Designing a minibinder against a yeast J domain-containing protein

The target is a J domain-containing protein from Saccharomycetales: MLRRYQSSSSSSSSTWNYFKLFPKTFPNGGPPSSSFDVSSRDLKKEFKMLQGRYHPDLKSSINNNVVFNDIDDFTSVEINAAYKTLSDPLTRSQYILKQNAGIDLNDDSVNKKFQFKDQSLLMDILDIHEDLENIQTEEDLEKMNTVNDERIYSCLERLKTLYENESYEDAALETVKMKYWYNIRNALKEWEQGKPVNLTH

The starting binder has 77 residues: MKHKLSVDEIFKIFEAANSDAEFLSAILSQLSPRNINEDIIEELEEMKEELKEMPDPDDPKVRKVLKIIEIIIFLFQ

Predicted starting complex, target first:
Amino acid sequence: MLRRYQSSSSSSSSTWNYFKLFPKTFPNGGPPSSSFDVSSRDLKKEFKMLQGRYHPDLKSSINNNVVFNDIDDFTSVEINAAYKTLSDPLTRSQYILKQNAGIDLNDDSVNKKFQFKDQSLLMDILDIHEDLENIQTEEDLEKMNTVNDERIYSCLERLKTLYENESYEDAALETVKMKYWYNIRNALKEWEQGKPVNLTH
Amino acid sequence: MKHKLSVDEIFKIFEAANSDAEFLSAILSQLSPRNINEDIIEELEEMKEELKEMPDPDDPKVRKVLKIIEIIIFLFQ
């Protein structure tokens, strides 16, 4: 269907989007019609059900040449991309912004615009980087992890309200902040690998 | 032909700033106007290497400027 589709629906395609692939998880589609929140359990369950439906022949291809129905292959690729995007709050938010407001935060020039809009973010960034350099103990690391998790949670709570209100410029700013907090979380995980306690010199 | 910030210009901005936040904001203002993308990252990486090669890399001013440059690189990722 989707591949043989190339002639008739390319110009008359409606508001197709990833949320429509998961109607049990998103019966009303995505924001603003539904909450930004996603039940990870419900989405994963529906994803696995769709994989079984659209890949029934993969298990039987061992005995034959690889034979893919063009529609099934194309649908499976879309289902996998949609799940990957919607399952993580950061990529979910980036997708909504692009789809609903034309704001592409994967474009560096667009992303930088929002990074410089909030002076309090810049001050927080300075404080965090100084704290990262000064980690000495496991307690220091735990404190930073806790504060960072609270920042991520706060972004997620604000995004719920912002998408409900269709406040896409503010949602873009929150998404940029959340990406930075994700990067800090990753840096904190790697601290234990490469930063022994150095007592002198 | 883009204007490349020199180490000397960075230190002049650093000396004029009353805080790390003012220094960061001033550098970002120099870099901010439009169309500077991955070229900014390359310029900042080059400046980072120049700072590391200065005669006194342990100078507190050099260390502070290097730290702020690393933060700016992180922001442009």
């Amino acid at each position: 269907m989707l591949r043989r589709y190339q002639s008739s629906s390319s110009s008359s395609s409606s508001t197709w989007n990833y949320f429509k692939l998961f109607p049990k998880t998103f019966p009303n589609g995505g924001p603003p019609s539904s909450s930004f929140d996603v039940s990870s359990r419900d989405l994963k369950k529906e994803f696995k059900m769709l994989q079984g439906r659209y890949h029934p022949d993969l298990k039987s291809s061992i005995n034959n040449n690889v034979v893919f129905n063009d529609i099934d292959d194309f649908t499976s690729v879309e289902i996998n991309a949609a799940y990957k995007t919607l399952s993580d709050p950061l990529t979910r938010s980036q997708y909504i912004l692009k789809q609903n407001a034309g704001i592409d935060l994967n474009d560096d020039s667009v992303n930088k615009k929002f990074q410089f809009k909030d002076q309090s973010l810049l001050m927080d960034i300075l404080d965090i980087h100084e704290d990262l350099e000064n980690i000495q103990t496991e307690e220091d690391l735990e404190k930073m992890n806790t504060v960072n998790d609270e920042r991520i949670y706060s972004c997620l709570e604000r995004l719920k309200t912002l998408y409900e209100n269709e406040s896409y410029e503010d949602a873009a700013l929150e998404t940029v902040k959340m990406k930075y907090w994700y990067n800090i979380r990753n840096a904190l995980k790697e601290w234990e690998q490469g930063k022994p306690v150095n007592l002198t010199h | 032909m883009k204007h490349k910030l020199s180490v000397d210009e960075i230190f002049k901005i650093f000396e004029a700033a009353n805080s790390d936040a003012e220094f960061l904001s001033a550098i970002l203002s120099q870099l901010s106007p439009r169309n500077i993308n991955e070229d900014i990252i390359e310029e900042l990486e080059e400046m980072k290497e120049e700072l590391k090669e200065m005669p006194d890399p342990d100078d507190p001013k050099v260390r502070k400027v290097l730290k702020i440059i690393e933060i700016i690189i992180f922001l442009f990722q």

The site is mostly helical. It mixes hydrophobic target residues, including Phe116, Leu122, Ile125, Leu126 and Tyr180, with polar ones such as Asp108, Lys112 and Gln119. Below, residues numbered above 100 are the target's, and the rest are the binder's. All structures and outcomes are computed predictions, untested by experiment.

Problem: The starting binder, our first baseline, has no reliable pose on the target, so Glu38 in helix 3 has no contacts to describe. What does E38I do?

Solution: It is predicted to be neutral. The pose remains uncertain, and the baseline stands.

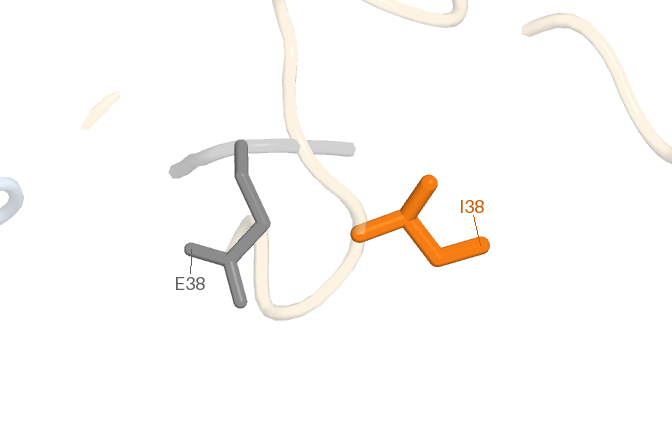
E38I, with the old binder overlaid on the new pose, shows the old side chain in gray and the new in orange, with no target residue (blue in close-ups) near enough to draw. Dashes in these pictures mark polar contacts in a single prediction; the text follows the consensus of the predictions, so the two can differ.

Problem: Ala21 in helix 2 also has no assignable partner. What about A21L?

Solution: This mutation is predicted to improve binding greatly, and it enters the baseline. The binder now has a defined pose, with Leu21 against the target's Leu122, Met123 and Leu126. Leucine probably reaches a hydrophobic patch that alanine is too short to cover.

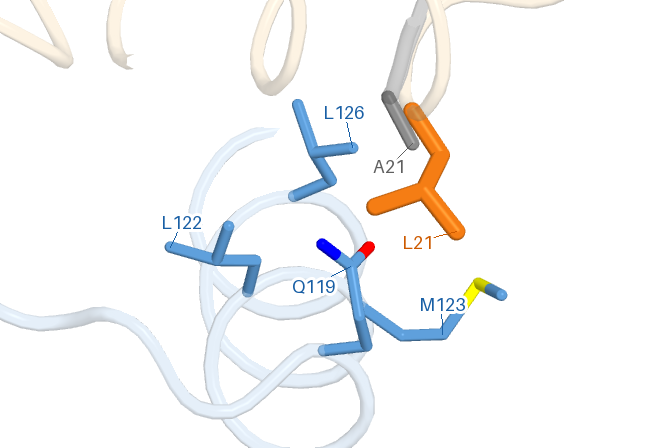
A21L beside target Gln119, Leu122, Met123 and Leu126.

Problem: Asn37 in helix 3 makes no consistent contact. How does N37R fare?

Solution: It is predicted to be beneficial and is kept. Arg37 lies against the target's Asp108, forming a salt bridge and a backbone hydrogen bond. Binder Pro33, Arg34 and Asn35 also gain hydrogen bonds to Lys112. These gains apparently outweigh any repulsion between Arg37 and nearby Lys179.

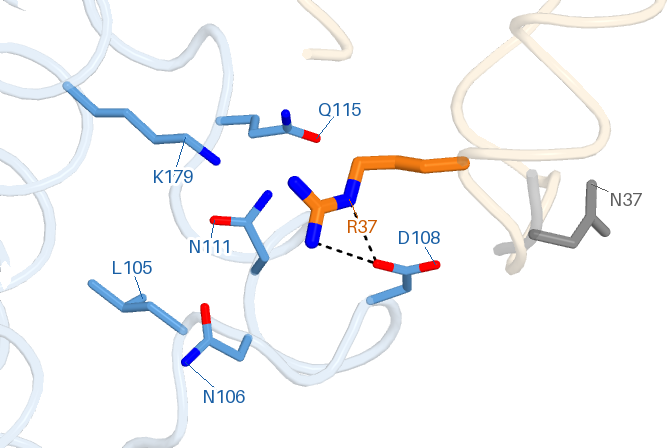
N37R near target Asp108, Asn111 and Lys179, with the old binder overlaid on the new pose.

Problem: Ile36, in a binder loop, only grazes Asp108. What follows from I36S?

Solution: Serine is predicted to stabilize the complex and joins the baseline. It still only grazes Asp108, and Pro33 loses its hydrogen bond to Lys112, so the contacts do not explain the gain.

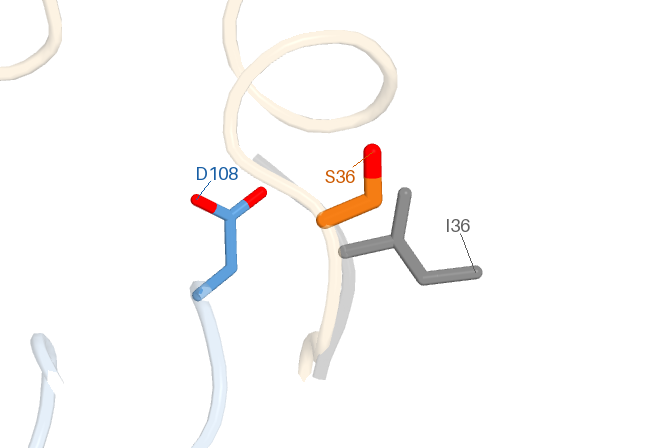
I36S beside target Asp108.

Problem: Ser25 in helix 2 brushes Gln119 and Leu122, while Met54 in a loop and Val62 in helix 4 have no regular partners. What does S25Q/M54L/V62G do?

Solution: The design is predicted to be neutral and is set aside. Gln25 settles against Leu122, while binder Asp20 comes off Leu126, possibly an even trade.

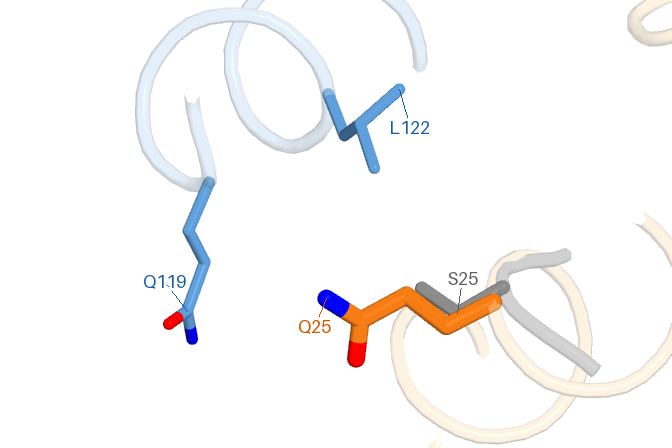
S25Q with target Gln119 and Leu122.

Problem: Leu21 rests on Leu122 and Leu126, Ser36 skims Asp108, and Phe74 in helix 4 meets His129, Asn183 and Ile184. What happens with L21K/S36A/F74V?

Solution: The combination is predicted to impair binding severely and is dropped. No reliable pose remains. Lysine brings a charge to a hydrophobic patch and valine removes a broad ring, so either could be responsible, though none of the three mutations is tested alone.

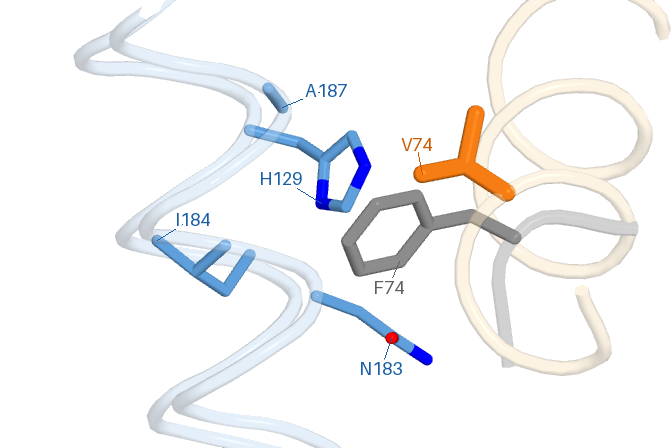
F74V overlaid on the earlier pose, near target His129, Asn183, Ile184 and Ala187.

Problem: Leu28 in helix 2 sits against Phe116 and Leu122. What is the effect of L28E?

Solution: It is predicted to be strongly deleterious, so leucine stays. Glu28 keeps only Phe116, binder Leu24 shifts from Leu122 to Phe116, and Lys67 loses a salt bridge to Glu133. New contacts from Phe74 and Leu75 do not compensate. The likely cost is burying a carboxylate among nonpolar side chains, which cannot replace the water it sheds.

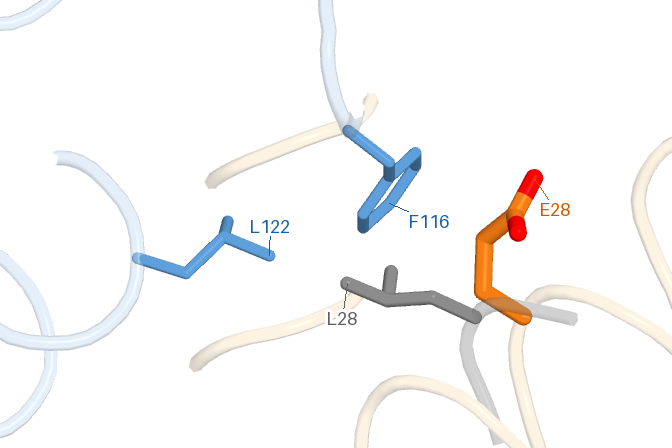
L28E against target Phe116 and Leu122.

Problem: Met1, at the binder's N terminus, has no lasting target contact. Does M1G matter?

Solution: Predicted binding is essentially unchanged, and Met1 stays. Glycine does not engage the target either.

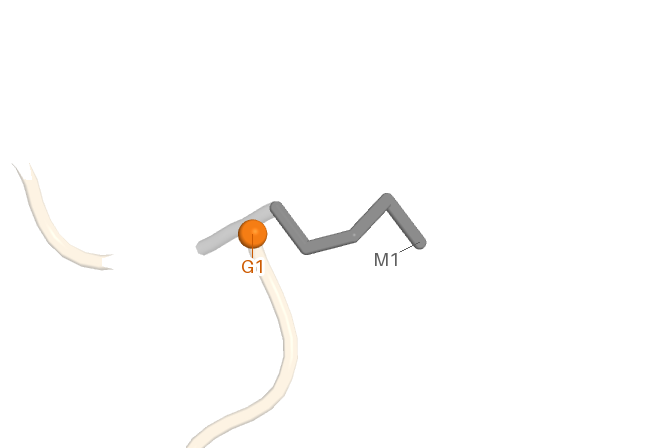
M1G, with no target residue near enough to draw.

Problem: Asn18, in a binder loop, likewise has no regular partner. What about N18K?

Solution: This mutation is predicted to destabilize the complex and is discarded. Lys18 finds no partner, while Arg37 loses its packing against Asp108. The effect may be indirect, as local contacts do not explain it.

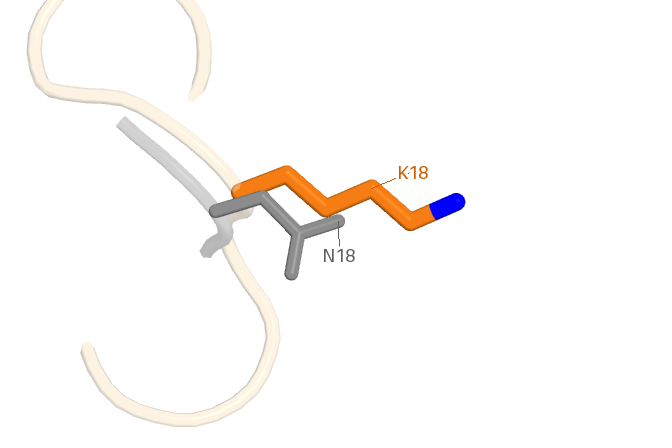
N18K, with no target residue in drawing range.

Problem: Glu45 in helix 3 makes no consistent contact. What does the charge reversal E45K bring?

Solution: It is predicted to be neutral, leaving the baseline as it is. Lys45 brushes Thr200 and binder Lys48 gains a hydrogen bond to that residue, a reminder that extra contacts need not pay.

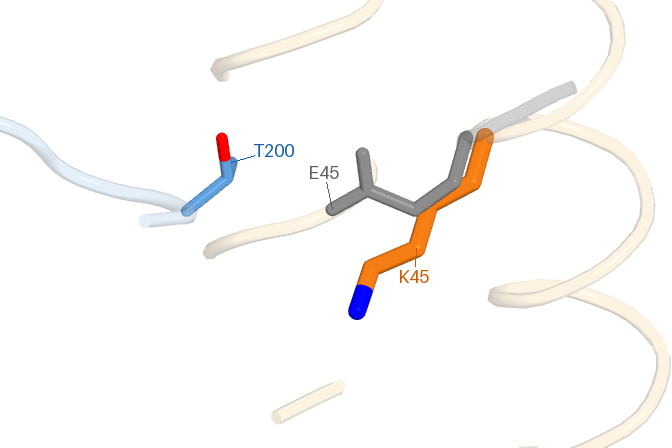
E45K near target Thr200.

Problem: Glu15 in helix 1 has no stable hold on the target. How does E15D fare?

Solution: The shorter acid is predicted to leave binding about the same and is not kept. It preserves the charge and adds no contact.

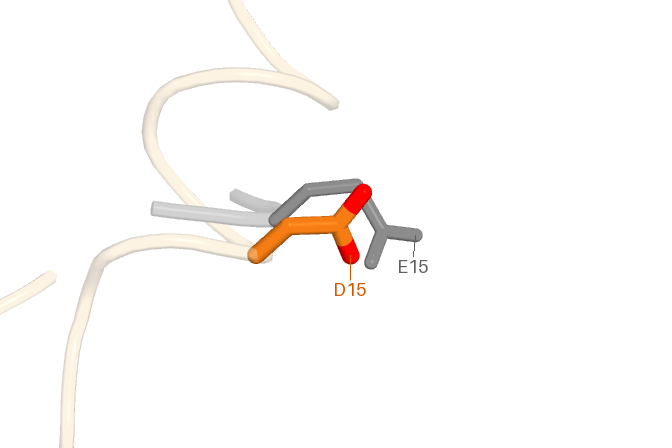
E15D, with no target residue close enough to show.

Problem: Ile71 in helix 4 lies against His129, while Ile27 in helix 2 and Glu38 and Glu45 in helix 3 lack regular partners. What does I27V/E38K/E45K/I71V do?

Solution: Together they are predicted to improve binding, and all four enter the baseline. Val71 meets Leu126 and His129, Lys38 grazes Asp108, Lys45 grazes His201, and Val27 stays unengaged. Binder Phe74 gains Ile125, and Leu75 gains Leu122 and a backbone hydrogen bond to Tyr180, although Asp20 leaves Leu126. The smaller Val71 may let helix 4 seat more closely, but the credit belongs to the set.

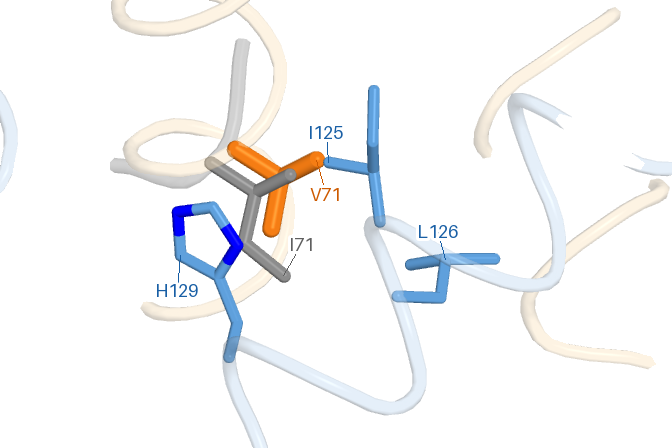
I71V with target Ile125, Leu126 and His129.

Problem: Leu28 touches Phe116 and Leu122, and Arg37 pairs with Asp108. In helix 4, Phe74 contacts Ile125, Tyr180, Asn183, Ile184 and Leu199, while Leu75 contacts Phe116, Leu122, Ile125 and Tyr180. What comes of L28Y/R37N/F74L/L75Y?

Solution: The design is predicted to destabilize the complex greatly, and the baseline holds. Both tyrosines hydrogen bond to the target's backbone, but Asn37 lacks the salt bridge, Leu74 keeps only Tyr180 and Leu199, and Tyr75 leaves Phe116, Leu122 and Tyr180. The new polar bonds seem a poor exchange, though no single mutation can be blamed.

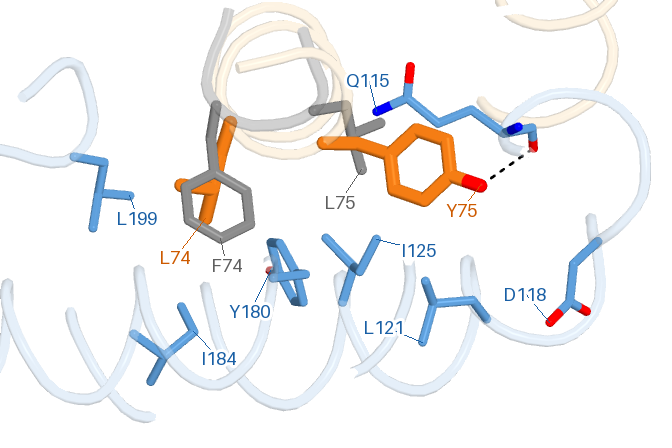
F74L/L75Y among target Gln115, Leu121, Ile125, Tyr180, Ile184 and Leu199.

Problem: Ser25 lightly touches Gln119 and Leu122, while Ile10 in helix 1 and Ser29 in helix 2 have no consistent contacts. How does I10V/S25N/S29A fare?

Solution: The trio is predicted to be beneficial and is carried forward. Asn25 hydrogen bonds to Gln119, while Val10 and Ala29 remain unengaged. Asparagine may place its amide better than the longer glutamine tried earlier, but both come with other mutations.

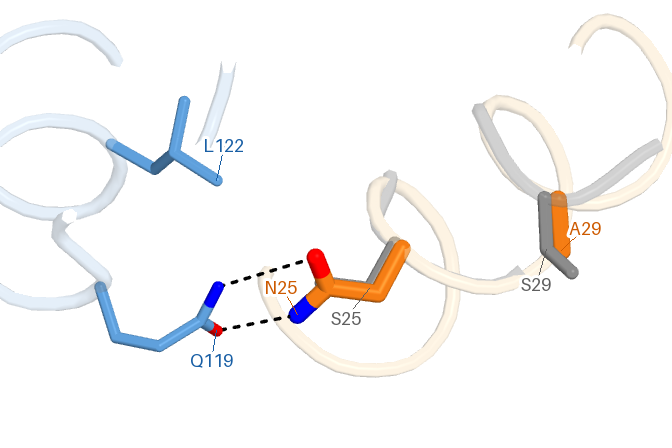
S25N/S29A near target Gln119 and Leu122.

Problem: Ser36 skims Asp108. In helix 4, Glu70 sits near the like-charged Glu133, Ile73 rests on Thr200, and Leu75 nestles among Phe116, Leu122, Ile125 and Tyr180. What does S36D/E70Q/I73E/L75F do?

Solution: It is predicted to be highly deleterious and is dropped. Gln70 removes the like-charge pairing and Glu73 still meets Thr200, but Asp36 has no partner and Phe75 trades Ile125 for Gln115. Binder Arg37 and Gln77 lose backbone hydrogen bonds to Asp108 and Lys179, respectively. An acid near Asp108 or extra bulk at position 75 could be at fault, but the effects cannot be separated.

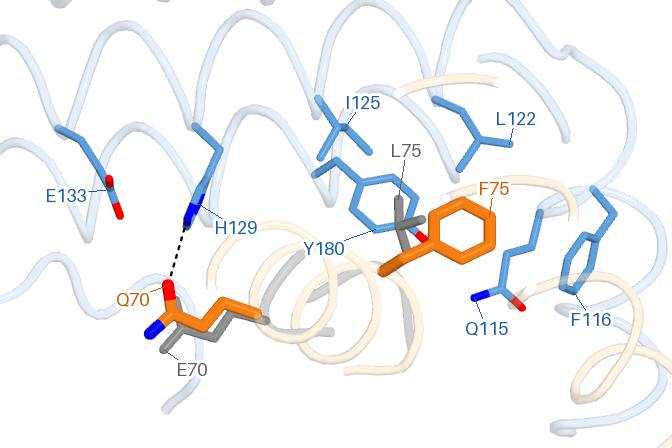
E70Q/L75F with target Gln115, Phe116, Ile125, His129, Glu133 and Tyr180.

Problem: Leu24 in helix 2 bridges Leu122 and Leu126. What happens with L24I?

Solution: The swap is predicted to impair binding, so leucine remains. Ile24 reaches only Leu126, and binder Leu21 loses its contact with that residue. Isoleucine branches closer to the backbone, a shape that probably fits this patch less well.

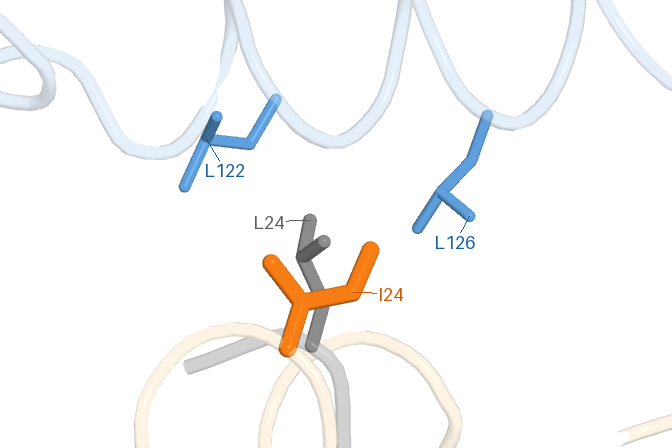
L24I against target Leu122 and Leu126.

The best design carries I10V/A21L/S25N/I27V/S29A/I36S/N37R/E38K/E45K/I71V. It has a confidently modelled interface and is predicted to bind far better than the start. Its sequence is: MKHKLSVDEVFKIFEAANSDLEFLNAVLAQLSPRNSRKDIIEELKEMKEELKEMPDPDDPKVRKVLKIIEVIIFLFQ

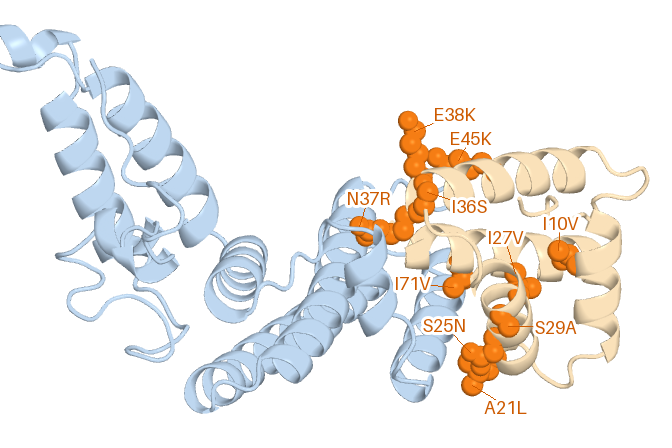
The final complex, with the target pale blue, the binder pale orange and the mutated side chains as orange spheres.

The predictions favor a hydrophobic face built from two binder helices. On helix 2, leucines at 21, 24 and 28 cover the target's Phe116, Leu122, Met123 and Leu126, and single mutations support each choice. On helix 4, Val71, Phe74 and Leu75 extend the packing toward Ile125, Tyr180 and Ile184, although their evidence comes from combined mutations.

Around that face, the predictions favor arginine at 37 to pair with Asp108, serine over isoleucine at 36 and, less certainly, asparagine at 25 to meet Gln119. They argue against charges in the hydrophobic patch, isoleucine at 24 and lysine at 18, and more tentatively against shrinking Phe74 or putting an aromatic ring at 75.